A nanobody against deoxyribose-phosphate aldolase

The binder covers a patch of Streptococcus pneumoniae deoxyribose-phosphate aldolase where helices give way to loops and strands. This surface mixes aspartates and exposed backbone with basic and hydrophobic side chains. The structures and binding effects that follow all come from computer prediction, so they are plausible estimates rather than measurements.

Target sequence: MKLNKYIDHTLLKQDAKKKQIDSLLSEAREYGFASVCVNPTWVEHAKKGLEGTDVKVCTVVGFPLGATTSTVKAFETKEAIQNGADEIDMVINVGALKSGDLALVESDIRAVVEASGDKLVKVIIEACLLTDQEKVLACQLAQKAGADFVKTSTGFSTGGATIADVRLMRETVGPDMGVKAAGGARSYADALTFVEAGATRIGTSAGVAILKGELADGDY

Starting nanobody: EVQLVESGGGVVQPGGSLRLSCAASGFTLGAKTTYWYRQAAGIERELIAAITSKGSTNYVDSVKGRFTISRDNSENTMYLQMNSLRAEDTGLYYCARLFRGITPSGSSEDGYPSWGQGTLVTVSS

A model of the two together, with the target as the first chain:
């Protein structure tokens, strides 16, 4: 199976240097990934570096905690798009979900979707912090708010994507919405198992190793 | 479940008017751009009108000035007001929201439309 267009080739470390971003962009051009995923400060640079290709620029909003205000998440979204982002990965307000404030969880997602100007929005539920019922609810709220994907994990918490979570999220959102597995795909075999479970995007720093059939080192 | 259901089609004489409805369930209609398409016999579906999340509208030249797309957020419903109808407006009319998460390419800004049954408009004397 050709996996290059499943991959969001990712570098989100807070200490990433420009040279490392440039290497990420060079790899994305060579392998034709679906996107690169970078912190907002790198969006404009990444967009310029991918000119002439179909590789998209993905960035993060309210990341990684999801605990900032909806107004701030919307502002981050608008700014990232102005700087060249094609795709937005936002984090839900996990505390609001745990507190039963479902209206806030939904309106928070909607604020980002509305700010996106019809750009692709992925909603990170941070599955490792949630019960199965909370995973279902978060996915349903993301769908109701008009998001394009639900995504398992930030890569910055206690756990990443699992087969069980990807399967549950796919079952919850049905066939029309995207599911992104992030945190834990380090080999071709890992990526393939997530795709078979229902993922249509894989967030990974190991995109090159995956396409070469090598085992990547690292946690994301 | 996300659904868009079209209604309001019928038979009308040239020069007449019809108002089509598109009822949405499972999502908030104003959260994304939504579209009207039409399909005449033997022709591919064509986009004819769009309304953005902010309410901006766009039309193809063949319907501009005659058709008006609008949205009622309180009813979660989109409309197409069709005036000065012509024989060439005959066809099956669809509303659509684009889904962009079901293909591995991830590159299409247009996405993948989900089609309902449509509502038939016949303009005949």
């Amino acid at each position: 199976m050709k996996l290059n267009k499943y991959i969001d080739h990712t570098l989100l470390k807070q200490d990433a240097k420009k040279k490392q971003i440039d290497s990420l962009l060079s790899e994305a051009r060579e392998y034709g990934f679906a996107s690169v995923c970078v912190n907002p400060t790198w969006v404009e640079h990444a967009k310029k570096g991918l000119e002439g290709t179909d590789v998209k620029v993905c960035t993060v909003v309210g990341f990684p905690l999801g605990a900032t205000t909806s107004t701030v998440k919307a502002f981050e979204t608008k700014e990232a798009i102005q700087n060249g982002a094609d795709e937005i990965d936002m984090v839900i307000n996990v505390g609001a979900l745990k507190s039963g404030d479902l209206a806030l969880v939904e309106s928070d997602i909607r604020a980002v979707v509305e700010a996106s100007g019809d750009k692709l929005v992925k909603v990170i539920i941070e599955a490792c912090l949630l019960t199965d019922q909370e995973k279902v609810l978060a996915c349903q709220l993301a769908q109701k708010a008009g998001a394009d994907f639900v995504k398992t994990s930030t890569g910055f918490s206690t756990g990443g994507a699992t087969i069980a979570d990807v399967r549950l999220m796919r079952e919850t959102v049905g066939p029309d919405m995207g599911v992104k597995a992030a945190g834990g795909a380090r080999s071709y075999a890992d990526a393939l198992t997530f795709v078979e479970a229902g993922a249509t995007r894989i967030g990974t720093s190991a995109g090159v190793a995956i396409l070469k059939g090598e085992l990547a080192d690292g946690d994301y | 479940e996300v659904q868009l259901v079209e209604s309001g089609g019928g038979v009308v004489q040239p020069g007449g008017s019809l108002r089509l409805s598109c009822a949405a369930s499972g999502f908030t209609l104003g959260a994304k751009t939504t579209y009207w398409y039409r399909q005449a016999a033997g022709i591919e579906r064509e986009l004819i009108a769009a309304i953005t999340s902010k309410g901006s509208t766009n039309y193809v030249d063949s319907v501009k000035g005659r058709f008006t797309i609008s949205r009622d957020n309180s009813e979660n419903t989109m409309y197409l007001q069709m005036n000065s109808l012509r024989a060439e407006d005959t066809g099956l009319y669809y509303c659509a929201r684009l889904f962009r998460g079901i293909t591995p390419s991830g590159s299409s800004e247009d996405g993948y439309p989900s089609w309902g049954q449509g509502t038939l408009v016949t303009v005949s004397s």

Numbering runs sequentially along each chain, without an antibody scheme. At the start, the binder's CDR1 loop reaches target Arg110, Asp118, Lys144 and Asp148, while CDR3 stretches from target Asp148 and Asp176 to Tyr6. Each mutant is compared with the parent sequence, meaning the best design so far.

The complex bearing F27I+T33S+R100E+I102P is predicted to be looser than the parent's. In the parent, binder Arg100 rests against target Leu120 and pairs with Asp148, while binder Ile102 leans on target Asp176. Glutamate would put like charges together, and proline restricts the backbone. Either could hurt, but the mutant cannot be placed reliably, and no replacement is isolated.

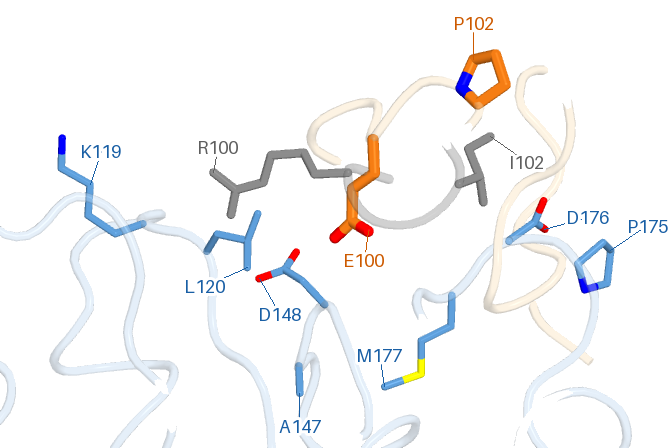
R100E+I102P is overlaid on the parent pose near target Leu120, Asp148 and Asp176, with old side chains gray, new ones orange and target residues blue. The close-ups each come from a single predicted structure, whose polar contacts are dashed; the text goes by what most predictions agree on, which may be fewer bonds.

For F27E+T33H+R100I+S105E, the prediction is weaker binding. No dependable pose emerges. Isoleucine cannot reproduce binder Arg100's salt bridge, and histidine may not fit where binder Thr33 hydrogen-bonds to target Asp118.

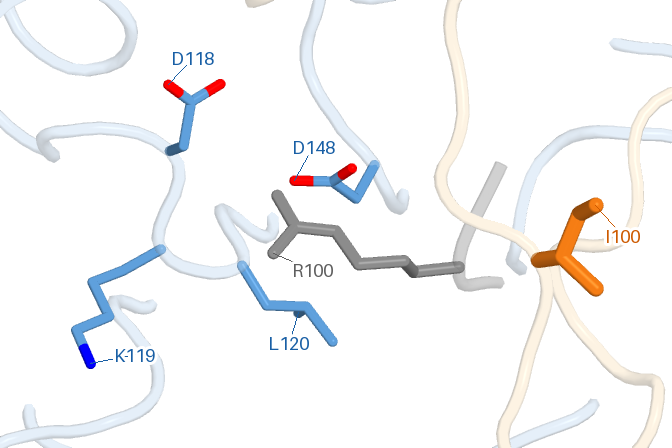
R100I is overlaid on the parent pose beside target Asp118, Leu120 and Asp148.

Relative to the parent sequence, G101Y+T103Y+G106A+E109D weakens the modelled interaction. The backbones of binder Gly101 and Gly106 originally hydrogen-bond to target Thr200 and Arg201, respectively. Adding side chains may hinder that close approach, although the new geometry is uncertain.

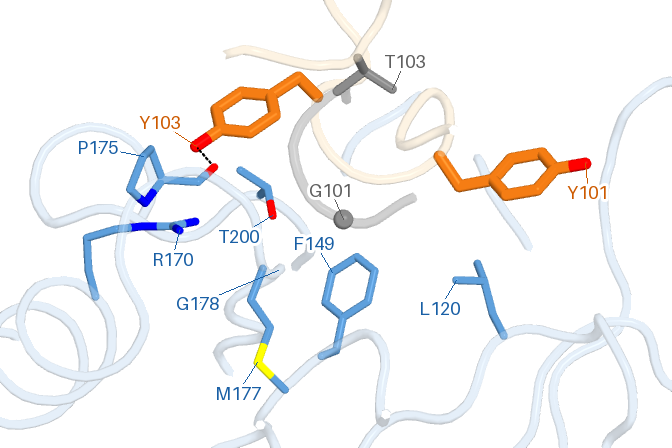
G101Y+T103Y is shown with target Phe149, Pro175 and Thr200.

With G26E+F27W+K32Y+S105W, the complex is expected to form less readily. Of the replaced residues, only binder Lys32 is firmly engaged, touching target Val113, the Lys119 backbone and Asp148. Losing its positive charge is a plausible cause, though the mutant has no trustworthy pose to confirm it.

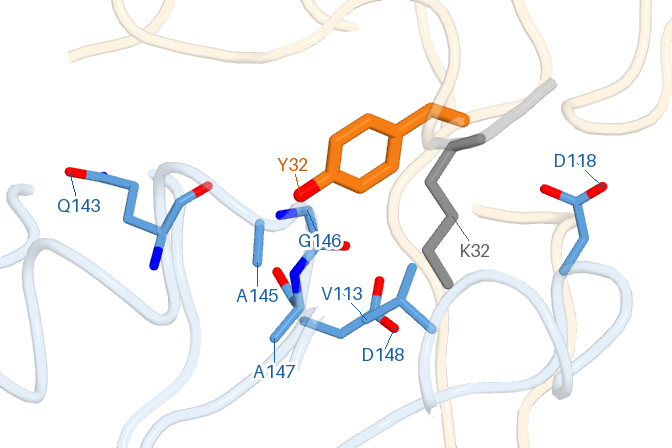
K32Y is overlaid on the parent pose near target Val113, Asp118 and Asp148.

Given S53H, the mutant is expected to fall short of the parent sequence in binding. Binder Ser53, in CDR2, has no persistent target contact, and histidine leaves the binder's placement uncertain. The contacts do not explain this loss.

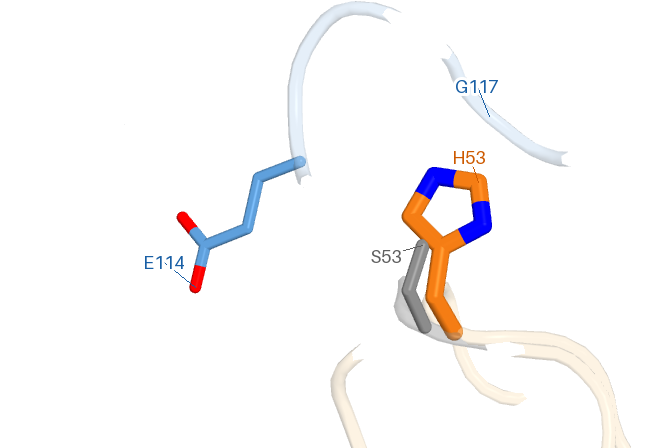
S53H is shown beside target Glu114 and Gly117.

Taken as a pair, F27M+E109W appears to disfavor predicted binding. Binder Phe27 only grazes target Gln143 and Lys144, as binder Glu109 does target Lys56. With such light contacts and no settled mutant pose, the cause is unclear.

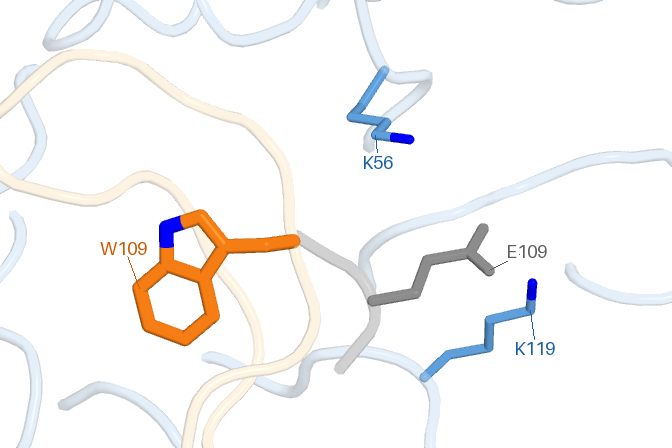
E109W is overlaid on the parent pose near target Lys56 and Lys119.

The complex bearing R97Y+R100H is predicted to be looser than the parent's. Binder Arg97 donates a hydrogen bond to the target's Gly146 backbone, and binder Arg100 to the Asp118 backbone, besides pairing with target Asp148. Aromatic rings probably lack the flexible reach and charge for these jobs, though their positions are unresolved.

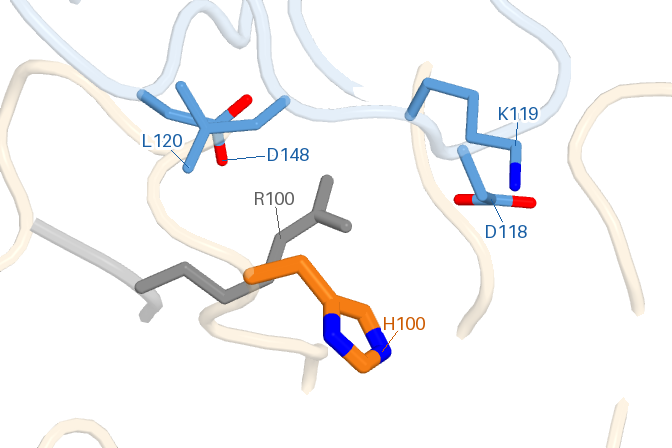
R100H is overlaid on the parent pose beside target Asp118, Leu120 and Asp148.

For S53H+I102K+T103Y+P113A, the prediction is stronger binding, and this mutant becomes the parent sequence. Where isoleucine simply rested on target Asp176, binder Lys102 keeps the packing and adds a salt bridge and a backbone-to-backbone hydrogen bond. Elsewhere, binder Pro104 gains a backbone hydrogen bond to target Arg201, while binder Arg100 trades its salt bridge to target Asp148 for packing. Binder His53 only brushes the target, and Tyr103 and Ala113 make no lasting contact. Lysine is therefore a plausible but unproven contributor. Notice that S53H, unfavorable alone, is carried forward in this combination.

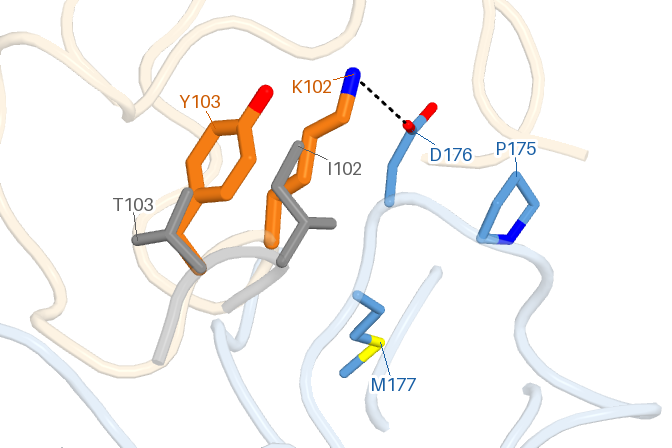
I102K+T103Y is shown with target Pro175, Asp176 and Met177.

Relative to the parent sequence, K32R+T52D+L98I+S105D strengthens the modelled interaction, and all four are kept. Binder Arg32 preserves lysine's contacts with target Val113 and Asp148 and adds hydrogen bonds to Ser116 and the backbones of Lys119 and Gly146. Its guanidinium group can donate in several directions, which suits this oxygen-rich site. Binder Asp105 settles against the oppositely charged target Lys5, while binder Asp52 and Ile98 make little or no contact. The credit belongs to the set.

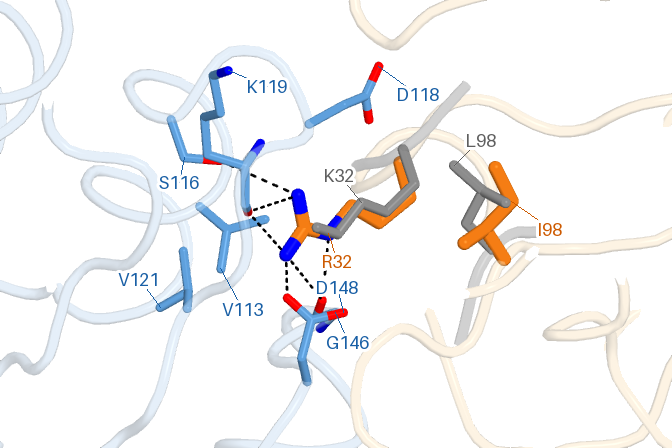
K32R+L98I is shown with target Val113, Ser116, Lys119, Gly146 and Asp148.

With K102F+P104L, the complex is expected to form far less readily. Binder Phe102 gives up all of lysine's interactions with target Asp176. Binder Leu104 loses proline's packing against target Tyr6 and Thr200 and its backbone bond to Arg201. Removing a charge pair and a rigid ring together probably loosens this part of CDR3.

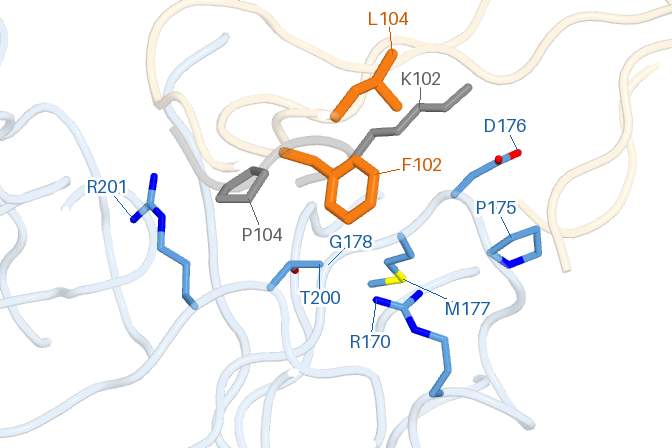
K102F+P104L is shown with target Asp176, Thr200 and Arg201.

Given T33S+P104L+D105P+G106P, the mutant is expected to bind less well than the parent sequence. Binder Ser33 still hydrogen-bonds to target Asp118, but binder positions 104 to 106 let go of target Lys5, Tyr6, Thr200 and Arg201. The new prolines may reshape the loop. P104L is again a suspect, though not isolated.

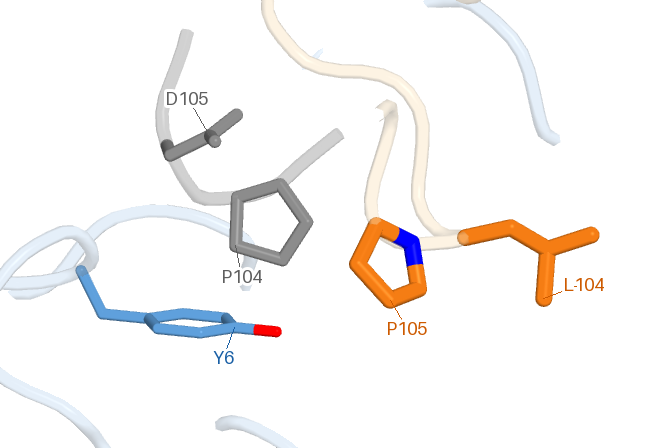
P104L+D105P is shown near target Tyr6, with the parent overlaid on the mutant's pose.

Taken as a pair, G106S+S107R appears to favor predicted binding, and both join the parent sequence. Neither new residue holds a target contact, so the benefit may come through loop shape. Hydrogen bonds appear from binder Thr28, Gly101 and Ser114 to target Arg110, Thr200 and Asp176, respectively, while some other contacts lapse.

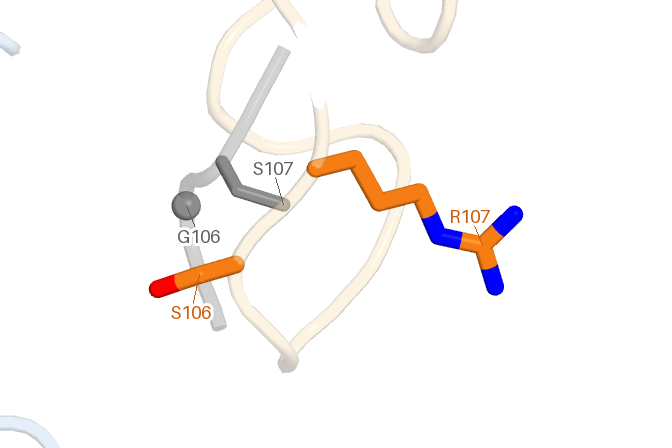
G106S+S107R is shown with the parent overlaid on the mutant's pose and no target residue close enough to draw.

The complex bearing R32H+T33N is predicted to be far looser than the parent's. In the parent, binder Arg32 pairs with target Asp118 and Asp148, and binder Thr33 also hydrogen-bonds to Asp118. Histidine is shorter and mostly neutral, so it probably cannot sustain this network, and asparagine changes the neighboring geometry. No reliable placement remains.

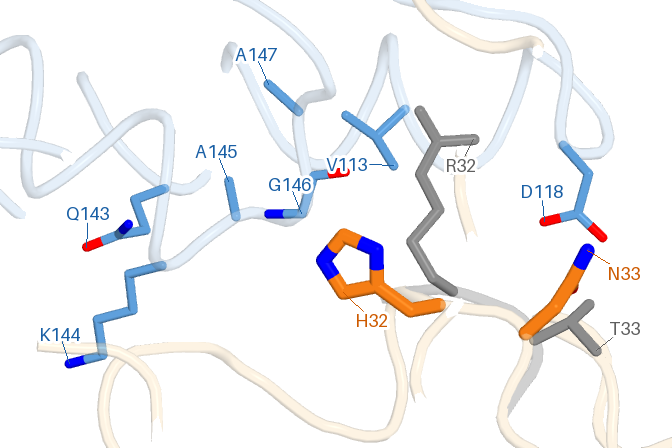
R32H+T33N is overlaid on the parent pose near target Val113, Asp118 and Gly146.

For G26A, the prediction is stronger binding, and the replacement is kept. Like glycine, binder Ala26 only skims target Gln143 and Lys144, although binder Glu1 now rests on target Gly174. Alanine may steady the start of CDR1, but its own contacts do not explain the gain.

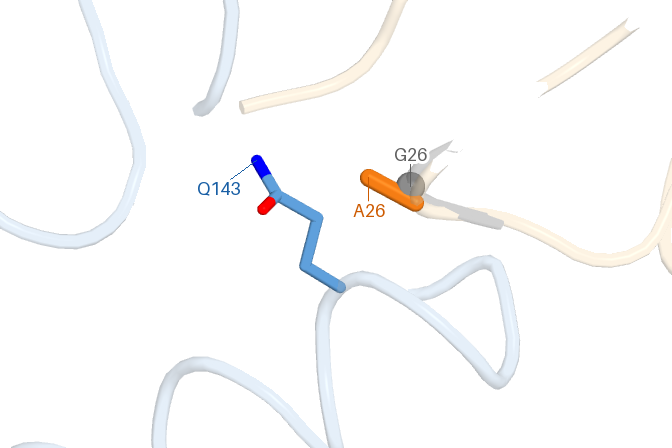
G26A is shown beside target Gln143.

Relative to the parent sequence, F99R weakens the modelled interaction. Binder Arg99 keeps phenylalanine's packing against target Asp176 and adds a salt bridge, and binder Arg100 regains its own with target Asp148. However, binder Ser114 loses its hydrogen bond to Asp176. With binder Lys102 already serving that aspartate, another cation may not repay the cost of shedding water.

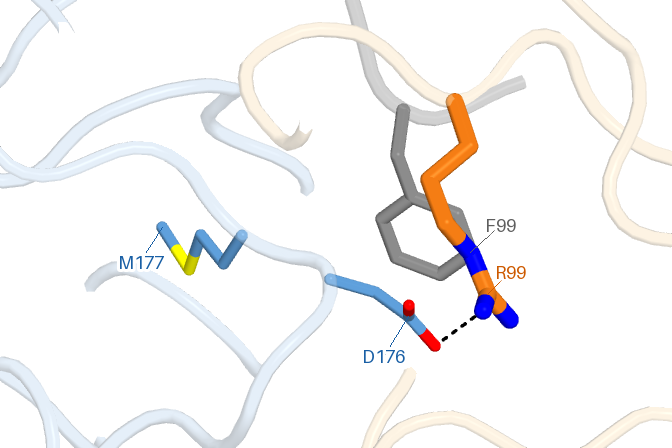
F99R is shown beside target Asp176 and Met177.

The best design overall carries G26A+K32R+T52D+S53H+L98I+I102K+T103Y+S105D+G106S+S107R+P113A. It is predicted to bind far better than the starting nanobody, with a confidently modelled interface.

Final sequence: EVQLVESGGGVVQPGGSLRLSCAASAFTLGARTTYWYRQAAGIERELIAAIDHKGSTNYVDSVKGRFTISRDNSENTMYLQMNSLRAEDTGLYYCARIFRGKYPDSRSEDGYASWGQGTLVTVSS

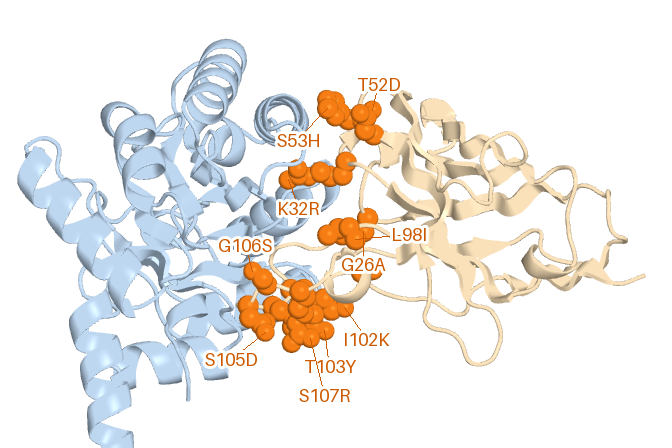
The final complex shows the target in pale blue and the binder in pale orange, with side chains that differ from the start as orange spheres.

The predictions favor a binder that meets the target's aspartates and exposed backbone with well-placed cations and hydrogen-bond donors. In CDR1, that means arginine at position 32 for the site around target Asp148, and a small hydroxyl side chain at 33 for target Asp118. In CDR3, it means arginine at 97 for the target's Gly146 backbone, arginine at 100 against target Leu120 and Asp148, and binder Phe99, Lys102 and Ser114 around target Asp176. Binder Gly101 and Pro104 accompany the close approach to target Thr200 and Tyr6, and alanine is preferred over glycine at binder position 26.

The predictions argue against removing the positive charge at binder positions 32, 97, 100 or 102, putting bulk at 101, or exchanging Pro104 for leucine, although these lessons come from combined replacements. They also disfavor arginine at binder position 99, where an extra salt bridge comes with weaker predicted binding.